Mutating a minibinder against a diacylglycerol kinase catalytic domain-containing transcriptional regulator

The target is a diacylglycerol kinase catalytic domain-containing transcriptional regulator from Bacilli, possibly a single domain of it.

Target sequence: MERARVIYNPTSGKELIKRNLADILTILEKAGYEASAYATTSVPYSATNEARRAGQAGFDLVVAAGGDGTINEVVNGLAPLEKRPKMAIIPGGTTNDYARALKIPRDSVKAAAEVIFKKPDDKYGCR

Starting binder sequence: DEDRVSEKEVEKVYRLLMRILKENPSFSKKQIKNVKKYMKDYKKAVKQGKPRFPIFIFDLDLDQ

Co-folded model of the target and the binder:
């Protein structure tokens, strides 16, 4: 099973990511990841250090959840790695789509996960 | 008005990601081009009213 690490700023966007963390983790699990989370701290480069650690620990997906600073730090942590995990972005301030994703029927969740994981490479296939 | 990923939010993420990737010497032109294509396809889907998952996933090492 592939592993995902969510690196989030717990105070970002009026705490919207923090409030939706359980839903975010559930969505990632429906997509086929064993998901865990790390709340960034006030320590300089907290998100960069955790992104690097997660990539070195063999996580398959690192999720940057927050504003521009968090996203930039995560990219900077992953960029120097010899083998980089996939990266995902959850922009701060996005609140409602998680609830709709959770209400998708079980069979439709598998189809949505396949679309997510096949892009952008699926452009090669049958037309 | 729902709190879905909007065209404005997609454009913000696109501009930020392109800036970050282009300024980082660890990313090749091919890798940046692949992420750029993914983001453009995502923007097109949003503009056509096709909702996308609120999580933008890229393979930074694609490929090869």
């Amino acid at each position: 099973m592939e592993r995902a690490r969510v690196i989030y700023n717990p105070t970002s966007g009026k705490e919207l990511i923090k409030r939706n963390l359980a839903d975010i983790l559930t969505i990632l699990e429906k997509a086929g990841y064993e998901a865990s989370a790390y709340a960034t701290t006030s320590v300089p480069y907290s998100a960069t250090n955790e992104a690097r650690r997660a990539g070195q620990a063999g996580f398959d997906l690192v999720v940057a959840a927050g504003g521009d600073g968090t996203i930039n730090e995560v990219v900077n942590g992953l960029a120097p790695l010899e083998k980089r995990p996939k990266m995902a972005i959850i922009p701060g301030g996005t609140t409602n789509d998680y609830a709709r994703a959770l209400k998708i029927p079980r069979d439709s969740v598998k189809a949505a996960a396949e679309v997510i994981f096949k892009k952008p490479d699926d452009k090669y296939g049958c037309r | 008005d729902e709190d879905r990923v909007s065209e404005k939010e997609v454009e913000k993420v696109y501009r930020l990601l392109m800036r970050i990737l282009k300024e980082n010497p660890s990313f090749s032109k091919k890798q940046i081009k692949n992420v750029k294509k993914y983001m453009k396809d995502y923007k097109k889907a949003v503009k056509q009213g096709k909702p996308r998952f609120p999580i933008f996933i890229f393979d930074l090492d694609l490929d090869q």

Every structure and outcome here is computed rather than measured, so all statements about binding are predictions.

Trial 1. With the starting binder as the reference, what do R4→E, V5→A, F27→W and F56→Y do together?

Result: The variant ranks far lower. In the reference, binder loop residues R4 and V5 have no steady target contact, F27 rests against target V75, A79 and R84, and strand residue F56 lies on target I89 and P91. The variant cannot be placed reliably. The enlarged aromatic side chains may fit poorly, but no single mutation can be blamed.

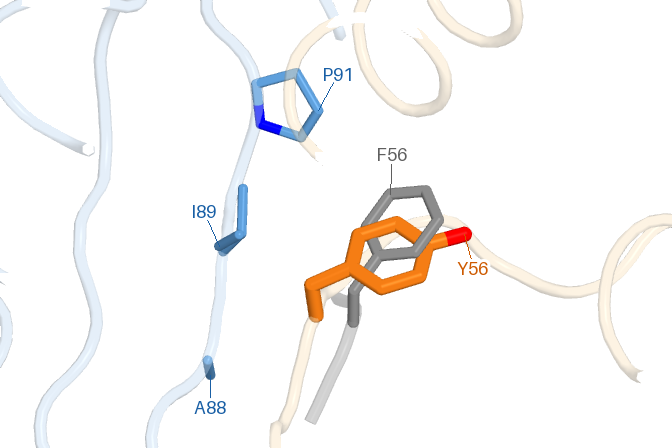
F56→Y near target A88, I89 and P91, overlaid on the reference pose, with the old side chain gray, the new one orange and target residues blue. Dashes in these pictures mark polar contacts in a single prediction; only those that persist from model to model count as bonds in the text.

Trial 2. How does L17→K, in the binder's first helix, fare?

Result: It is predicted to destabilize the complex greatly. The leucine makes a nonpolar contact with target I89, whereas the lysine variant has no dependable pose. A likely reason is the cost of pressing a charged group against a hydrocarbon side chain that cannot compensate for the water it loses.

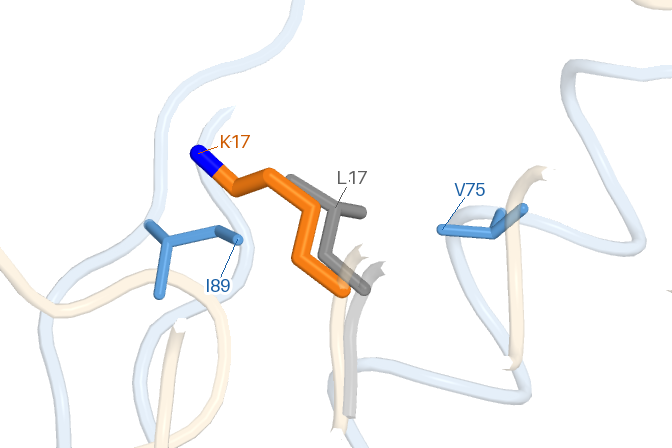
L17→K overlaid on the reference pose, with target V75 and I89.

Trial 3. What happens with F56→N in the binder's strand?

Result: The variant comes out behind in the prediction. Binder F56 pairs its backbone with that of target I89 while its ring covers target I89 and P91. Asparagine could in principle make the same backbone hydrogen bond, yet the binder's placement becomes uncertain, suggesting that the pairing needs support from nonpolar packing.

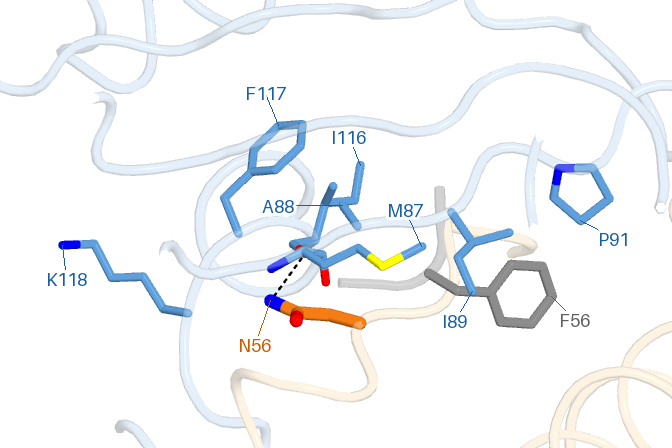
F56→N with target M87, A88, I89, P91 and I116 to K118.

Trial 4. What is the effect of combining L17→Y and P54→Y?

Result: The pair ranks far below the reference. Binder L17 normally meets target I89, and binder P54, in the loop before the strand, meets target Y98. With two tyrosines, no trustworthy pose emerges. Crowding at position 17 and loss of proline's rigidity at 54 are both plausible, and this trial cannot separate them.

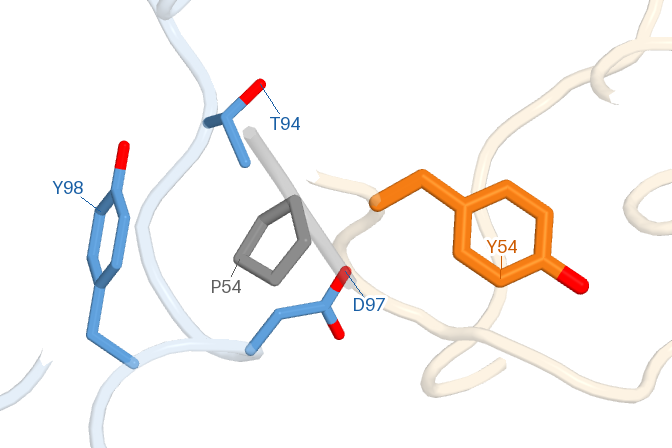
P54→Y overlaid on the reference pose, with target T94, D97 and Y98.

Trial 5. How does D61→S, in the binder's C-terminal loop, compare?

Result: It is predicted to stabilize the complex greatly, and the variant becomes the reference. The aspartate packs against target R84, forms a salt bridge with it and hydrogen-bonds to its backbone. Serine only grazes that arginine. However, the binder shifts: its D3 gains packing and a salt bridge with target R100, and its I57 reaches target F117. Giving up one local attraction may let the whole binder settle more favorably.

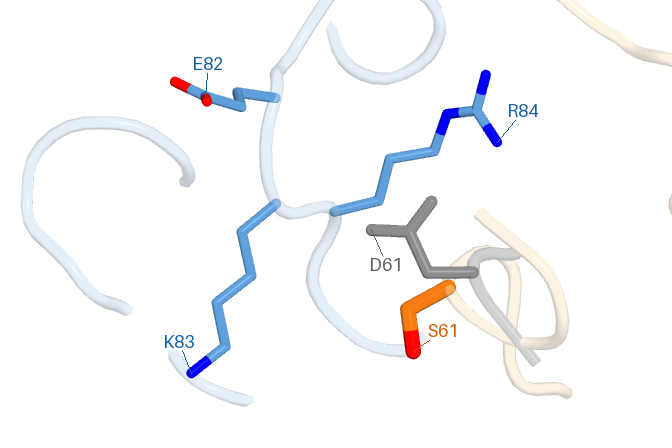
D61→S with target E82, K83 and R84.

Trial 6. What follows from E9→F together with K30→A?

Result: This variant falls far behind in the prediction. Binder position 9, in the first helix, trades contact with target T94 for target P91, while position 30, in the second helix, has no steady contact either way. The pose moves, and binder I55 gains target I116, but binder D3 loses target R100 and binder Y38 loses target I116. The bulky ring may drive the rearrangement, though an effect of K30→A cannot be excluded.

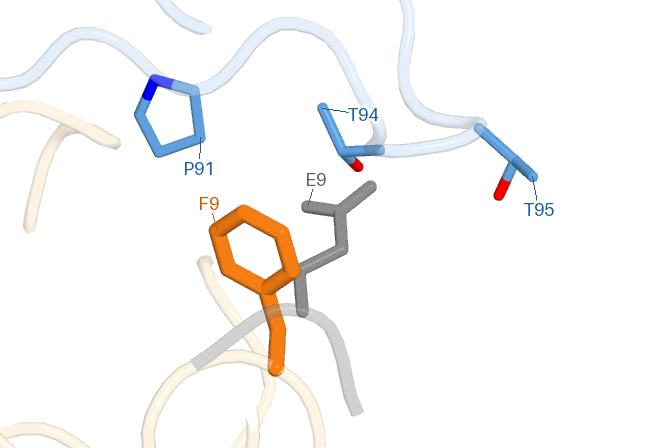
E9→F with target P91, T94 and T95.

Trial 7. Where do D41→S and D63→W leave the design?

Result: It ranks much lower. Binder position 41, in the second helix, has no steady partner before or after, and the new tryptophan in the tail only brushes target R84. Nearby, binder L60 loses its packing and backbone hydrogen bond with that arginine, and binder Q64 loses its bond to the backbone of target L81. Disturbing the tail may outweigh the new contacts of binder V13 with target I89 and binder P54 with target A101.

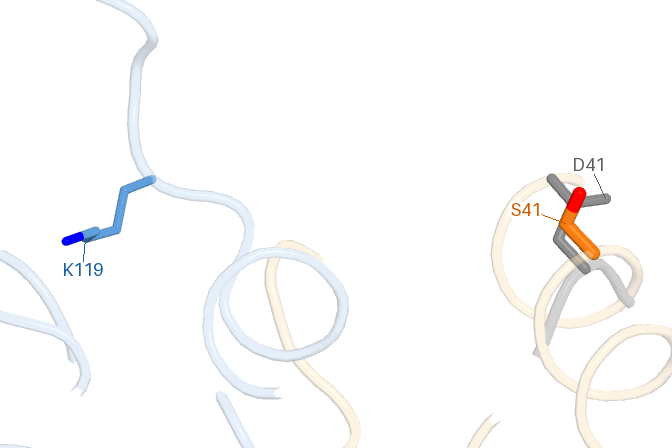
D41→S with target K119.

Trial 8. What do D3→Y, E9→L, S26→R and D41→E do as a group?

Result: They come out ahead in the prediction, and all four enter the reference. Binder Y3 gives up the salt bridge to target R100 but lies against both R100 and A101. Binder L9 keeps target T94 and adds P91. Binder R26, in a loop, retains target A79 and the backbone hydrogen bond to target R84, and also reaches P80. Binder E41 now touches target P120 and D121, despite the like charge of the latter.

As the pose shifts, binder P54, F56 and L60 lose packing against target N96, I89 and R84, respectively. Broader packing at the four mutated sites may explain the net gain, but the credit belongs to the group.

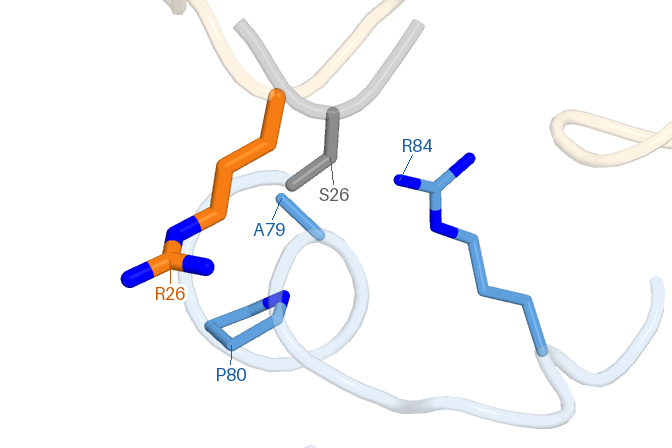
S26→R with target A79, P80 and R84.

Trial 9. How does the design respond to I55→F, just before the binder's strand?

Result: The mutation is predicted to destabilize the complex substantially. Isoleucine contacts target I90, and phenylalanine keeps that contact while adding target L28 and I116. The contacts therefore do not explain the loss. The rigid ring may fit this hydrophobic patch awkwardly even though it touches more of it.

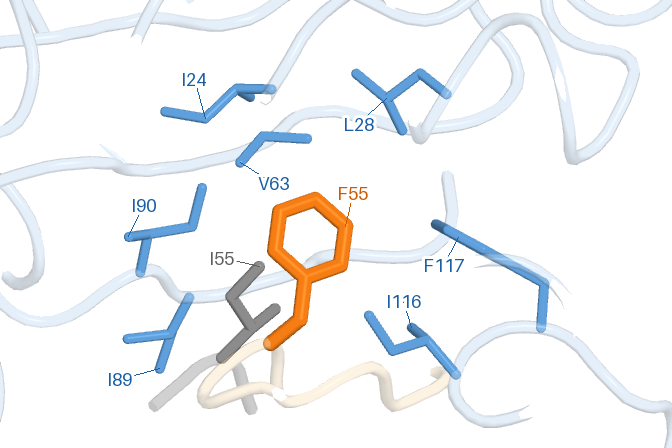
I55→F among target residues including L28, I90 and I116.

Trial 10. What about F58→R, in the binder's strand?

Result: The variant ranks far lower. Binder F58 pairs backbone to backbone with target M87 and lays its ring on target M87 and I89. With arginine, the prediction finds no reliable arrangement. A charged side chain probably suits this nonpolar surface poorly, as with L17→K beside the same target isoleucine.

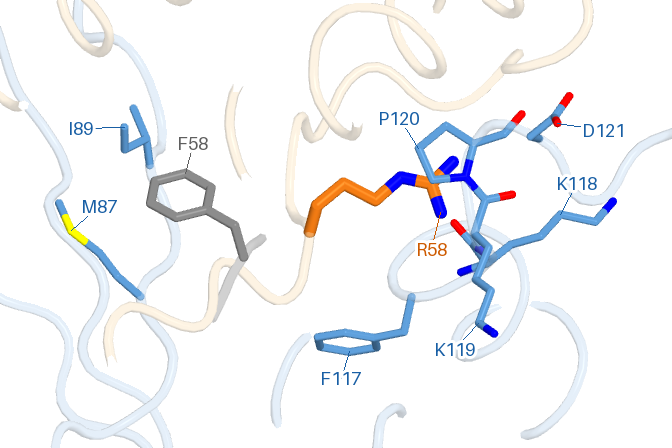
F58→R overlaid on the reference pose, with target M87, I89 and F117 to D121.

Trial 11. What comes of pairing R26→I with K50→D?

Result: The pair comes out far behind in the prediction. Binder I26 still touches target A79 and P80 but lacks the backbone hydrogen bond to target R84. The pose shifts, and binder I57 leaves target F117. A β-branched side chain may disfavor the loop shape that the bond needs. Binder loop position 50 has no steady contact in either design, although its charge reversal could also matter.

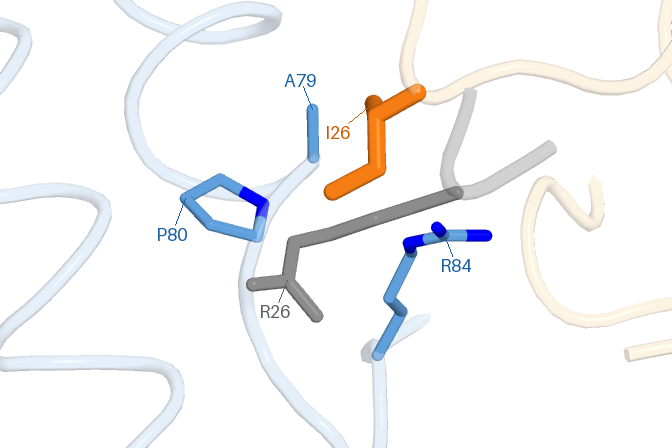
R26→I with target A79, P80 and R84.

Trial 12. How does F56→V fare?

Result: It is predicted to destabilize the complex by a wide margin. Valine preserves the backbone pairing with target I89 but no longer reaches target P91. Binder L17 also loses target I89 and binder I57 loses target F117, while binder Y3 and V13 gain target I104 and I89, respectively. Valine is hydrophobic and well suited to strands, so the phenyl ring's size and shape appear to be what matter here.

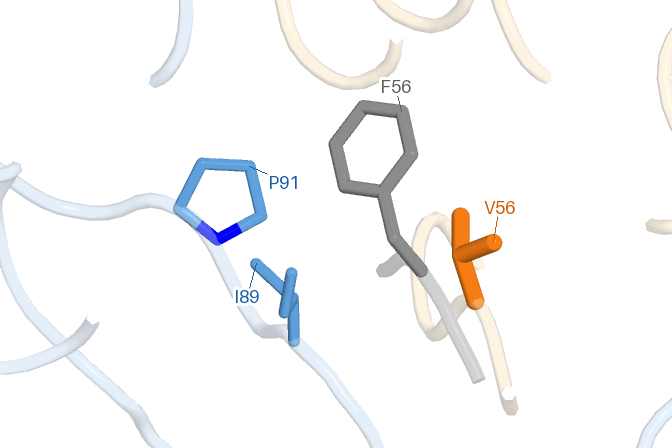
F56→V with target I89 and P91.

Trial 13. What is the combined effect of R26→N, K44→E, R52→P and F58→V?

Result: The variant ranks lower. Binder N26 keeps target A79 and the bond to R84 but loses P80. Reversing the charge at binder position 44 removes a salt bridge to target D121, and position 52 remains without a steady partner. Binder V58 keeps its backbone pairing but no longer packs against target M87 and I89. In the shifted pose, binder Q64 bonds to the backbones of target L81, E82 and R84, which apparently does not offset the losses.

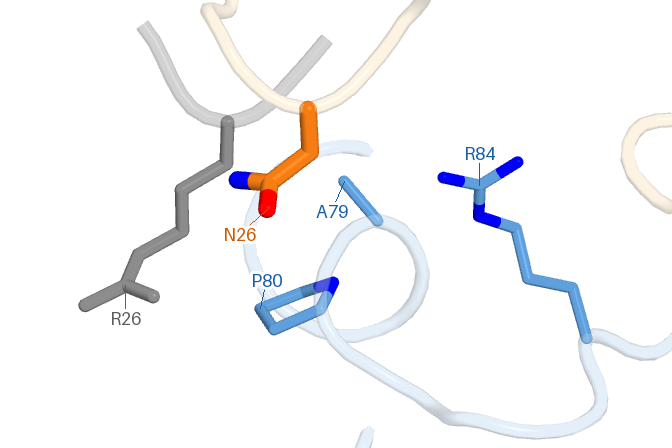
R26→N with target A79, P80 and R84.

Trial 14. What happens with Y38→R and P51→L?

Result: The variant ranks higher and becomes the reference. Neither original residue has a steady target contact in the preceding reference. From the second helix, binder R38 now hydrogen-bonds to the backbones of target I116 and K118, while loop residue L51 only skims target V115. Binder Y42 also bonds to the backbone of target I116, and binder A45 and V13 gain target P120 and I89, respectively. Arginine's long reach and hydrogen-bond donors suit exposed backbone carbonyls, making it the likelier contributor, although it is not tested alone.

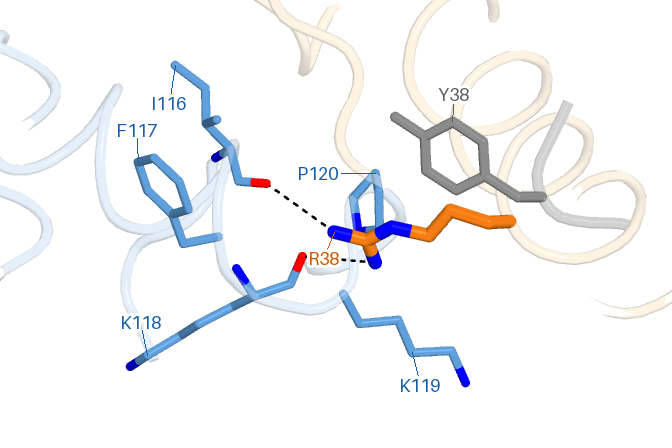
Y38→R with target I116 to P120.

Trial 15. How do E2→P and K44→Q affect the design?

Result: The prediction is essentially level, and the reference stays. Binder position 2 makes only glancing contact with target R100 as either residue. Binder K44 has no steady partner in this reference, and neither does the glutamine. Binder Y3 exchanges target D97 and A101 for P105, binder L51 settles against target V115, and binder A45 loses target P120. These peripheral changes may roughly cancel.

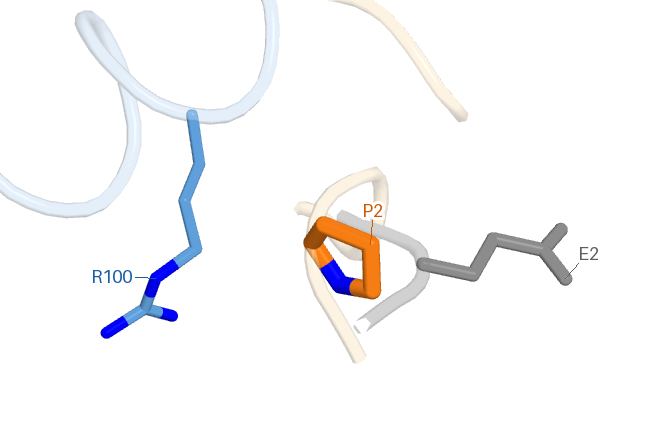
E2→P with target R100.

Trial 16. What do I20→L and F58→M do together?

Result: They come out far behind in the prediction. Binder L20, in the first helix, keeps target N72 and V75 and adds I71. Binder M58 retains the backbone pairing and the contacts with target M87 and I89. Farther away, binder Y3 loses packing against target D97 and A101 and binder R38 loses its bond to target I116, while binder S6 and L51 gain target D97 and V115. The local contacts do not explain so large a drop, though altered side-chain shapes may disturb the wider fit.

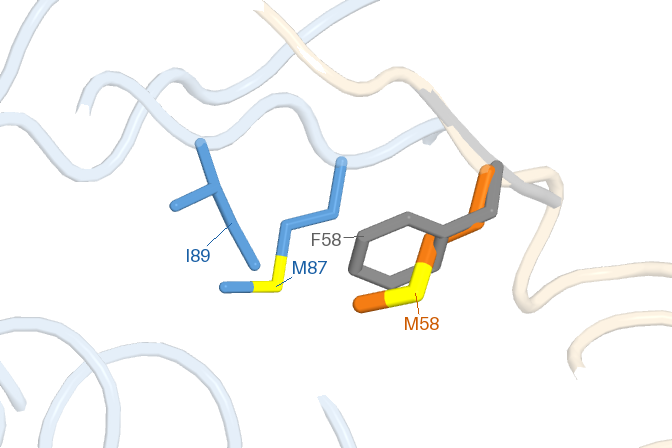
F58→M with target M87 and I89.

The best design overall is the reference from trial 14, which ranks far higher than the start. It carries D3→Y, E9→L, S26→R, Y38→R, D41→E, P51→L and D61→S.

Final binder sequence: DEYRVSEKLVEKVYRLLMRILKENPRFSKKQIKNVKKRMKEYKKAVKQGKLRFPIFIFDLSLDQ

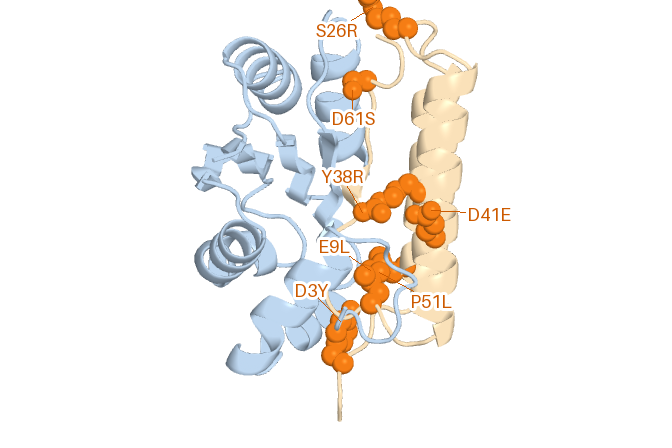
The whole final complex, with the target pale blue, the binder pale orange and side chains that differ from the start as orange spheres.

For this target, the predictions favor a binder strand that pairs with the backbone of target M87 and I89, with phenylalanine at binder positions 56 and 58 and isoleucine retained at 55 and 57. Aliphatic binder residues L9, V13, L16, L17 and I20 cover the target surface around I71, V75, I89 and P91, and binder F27 extends that cover to target A79.

Around this core, they favor a residue at binder position 26 that keeps the backbone bond to target R84, and an arginine at 38 that reaches the backbone of target I116 and K118. Tyrosine at binder position 3 and glutamate at 41 add packing at the edges. All these are supported only in combination, whereas the preference for serine over aspartate at 61 is shown by a single mutation.

The predictions disfavor positive charge at binder positions 17 and 58, smaller side chains at 56 and phenylalanine at 55. Grouped mutations also caution against bulky rings at 9, 17, 54 and 63, and against isoleucine at 26. Added contacts alone are a poor guide, since the hydrophobic core appears to need side chains of a particular shape.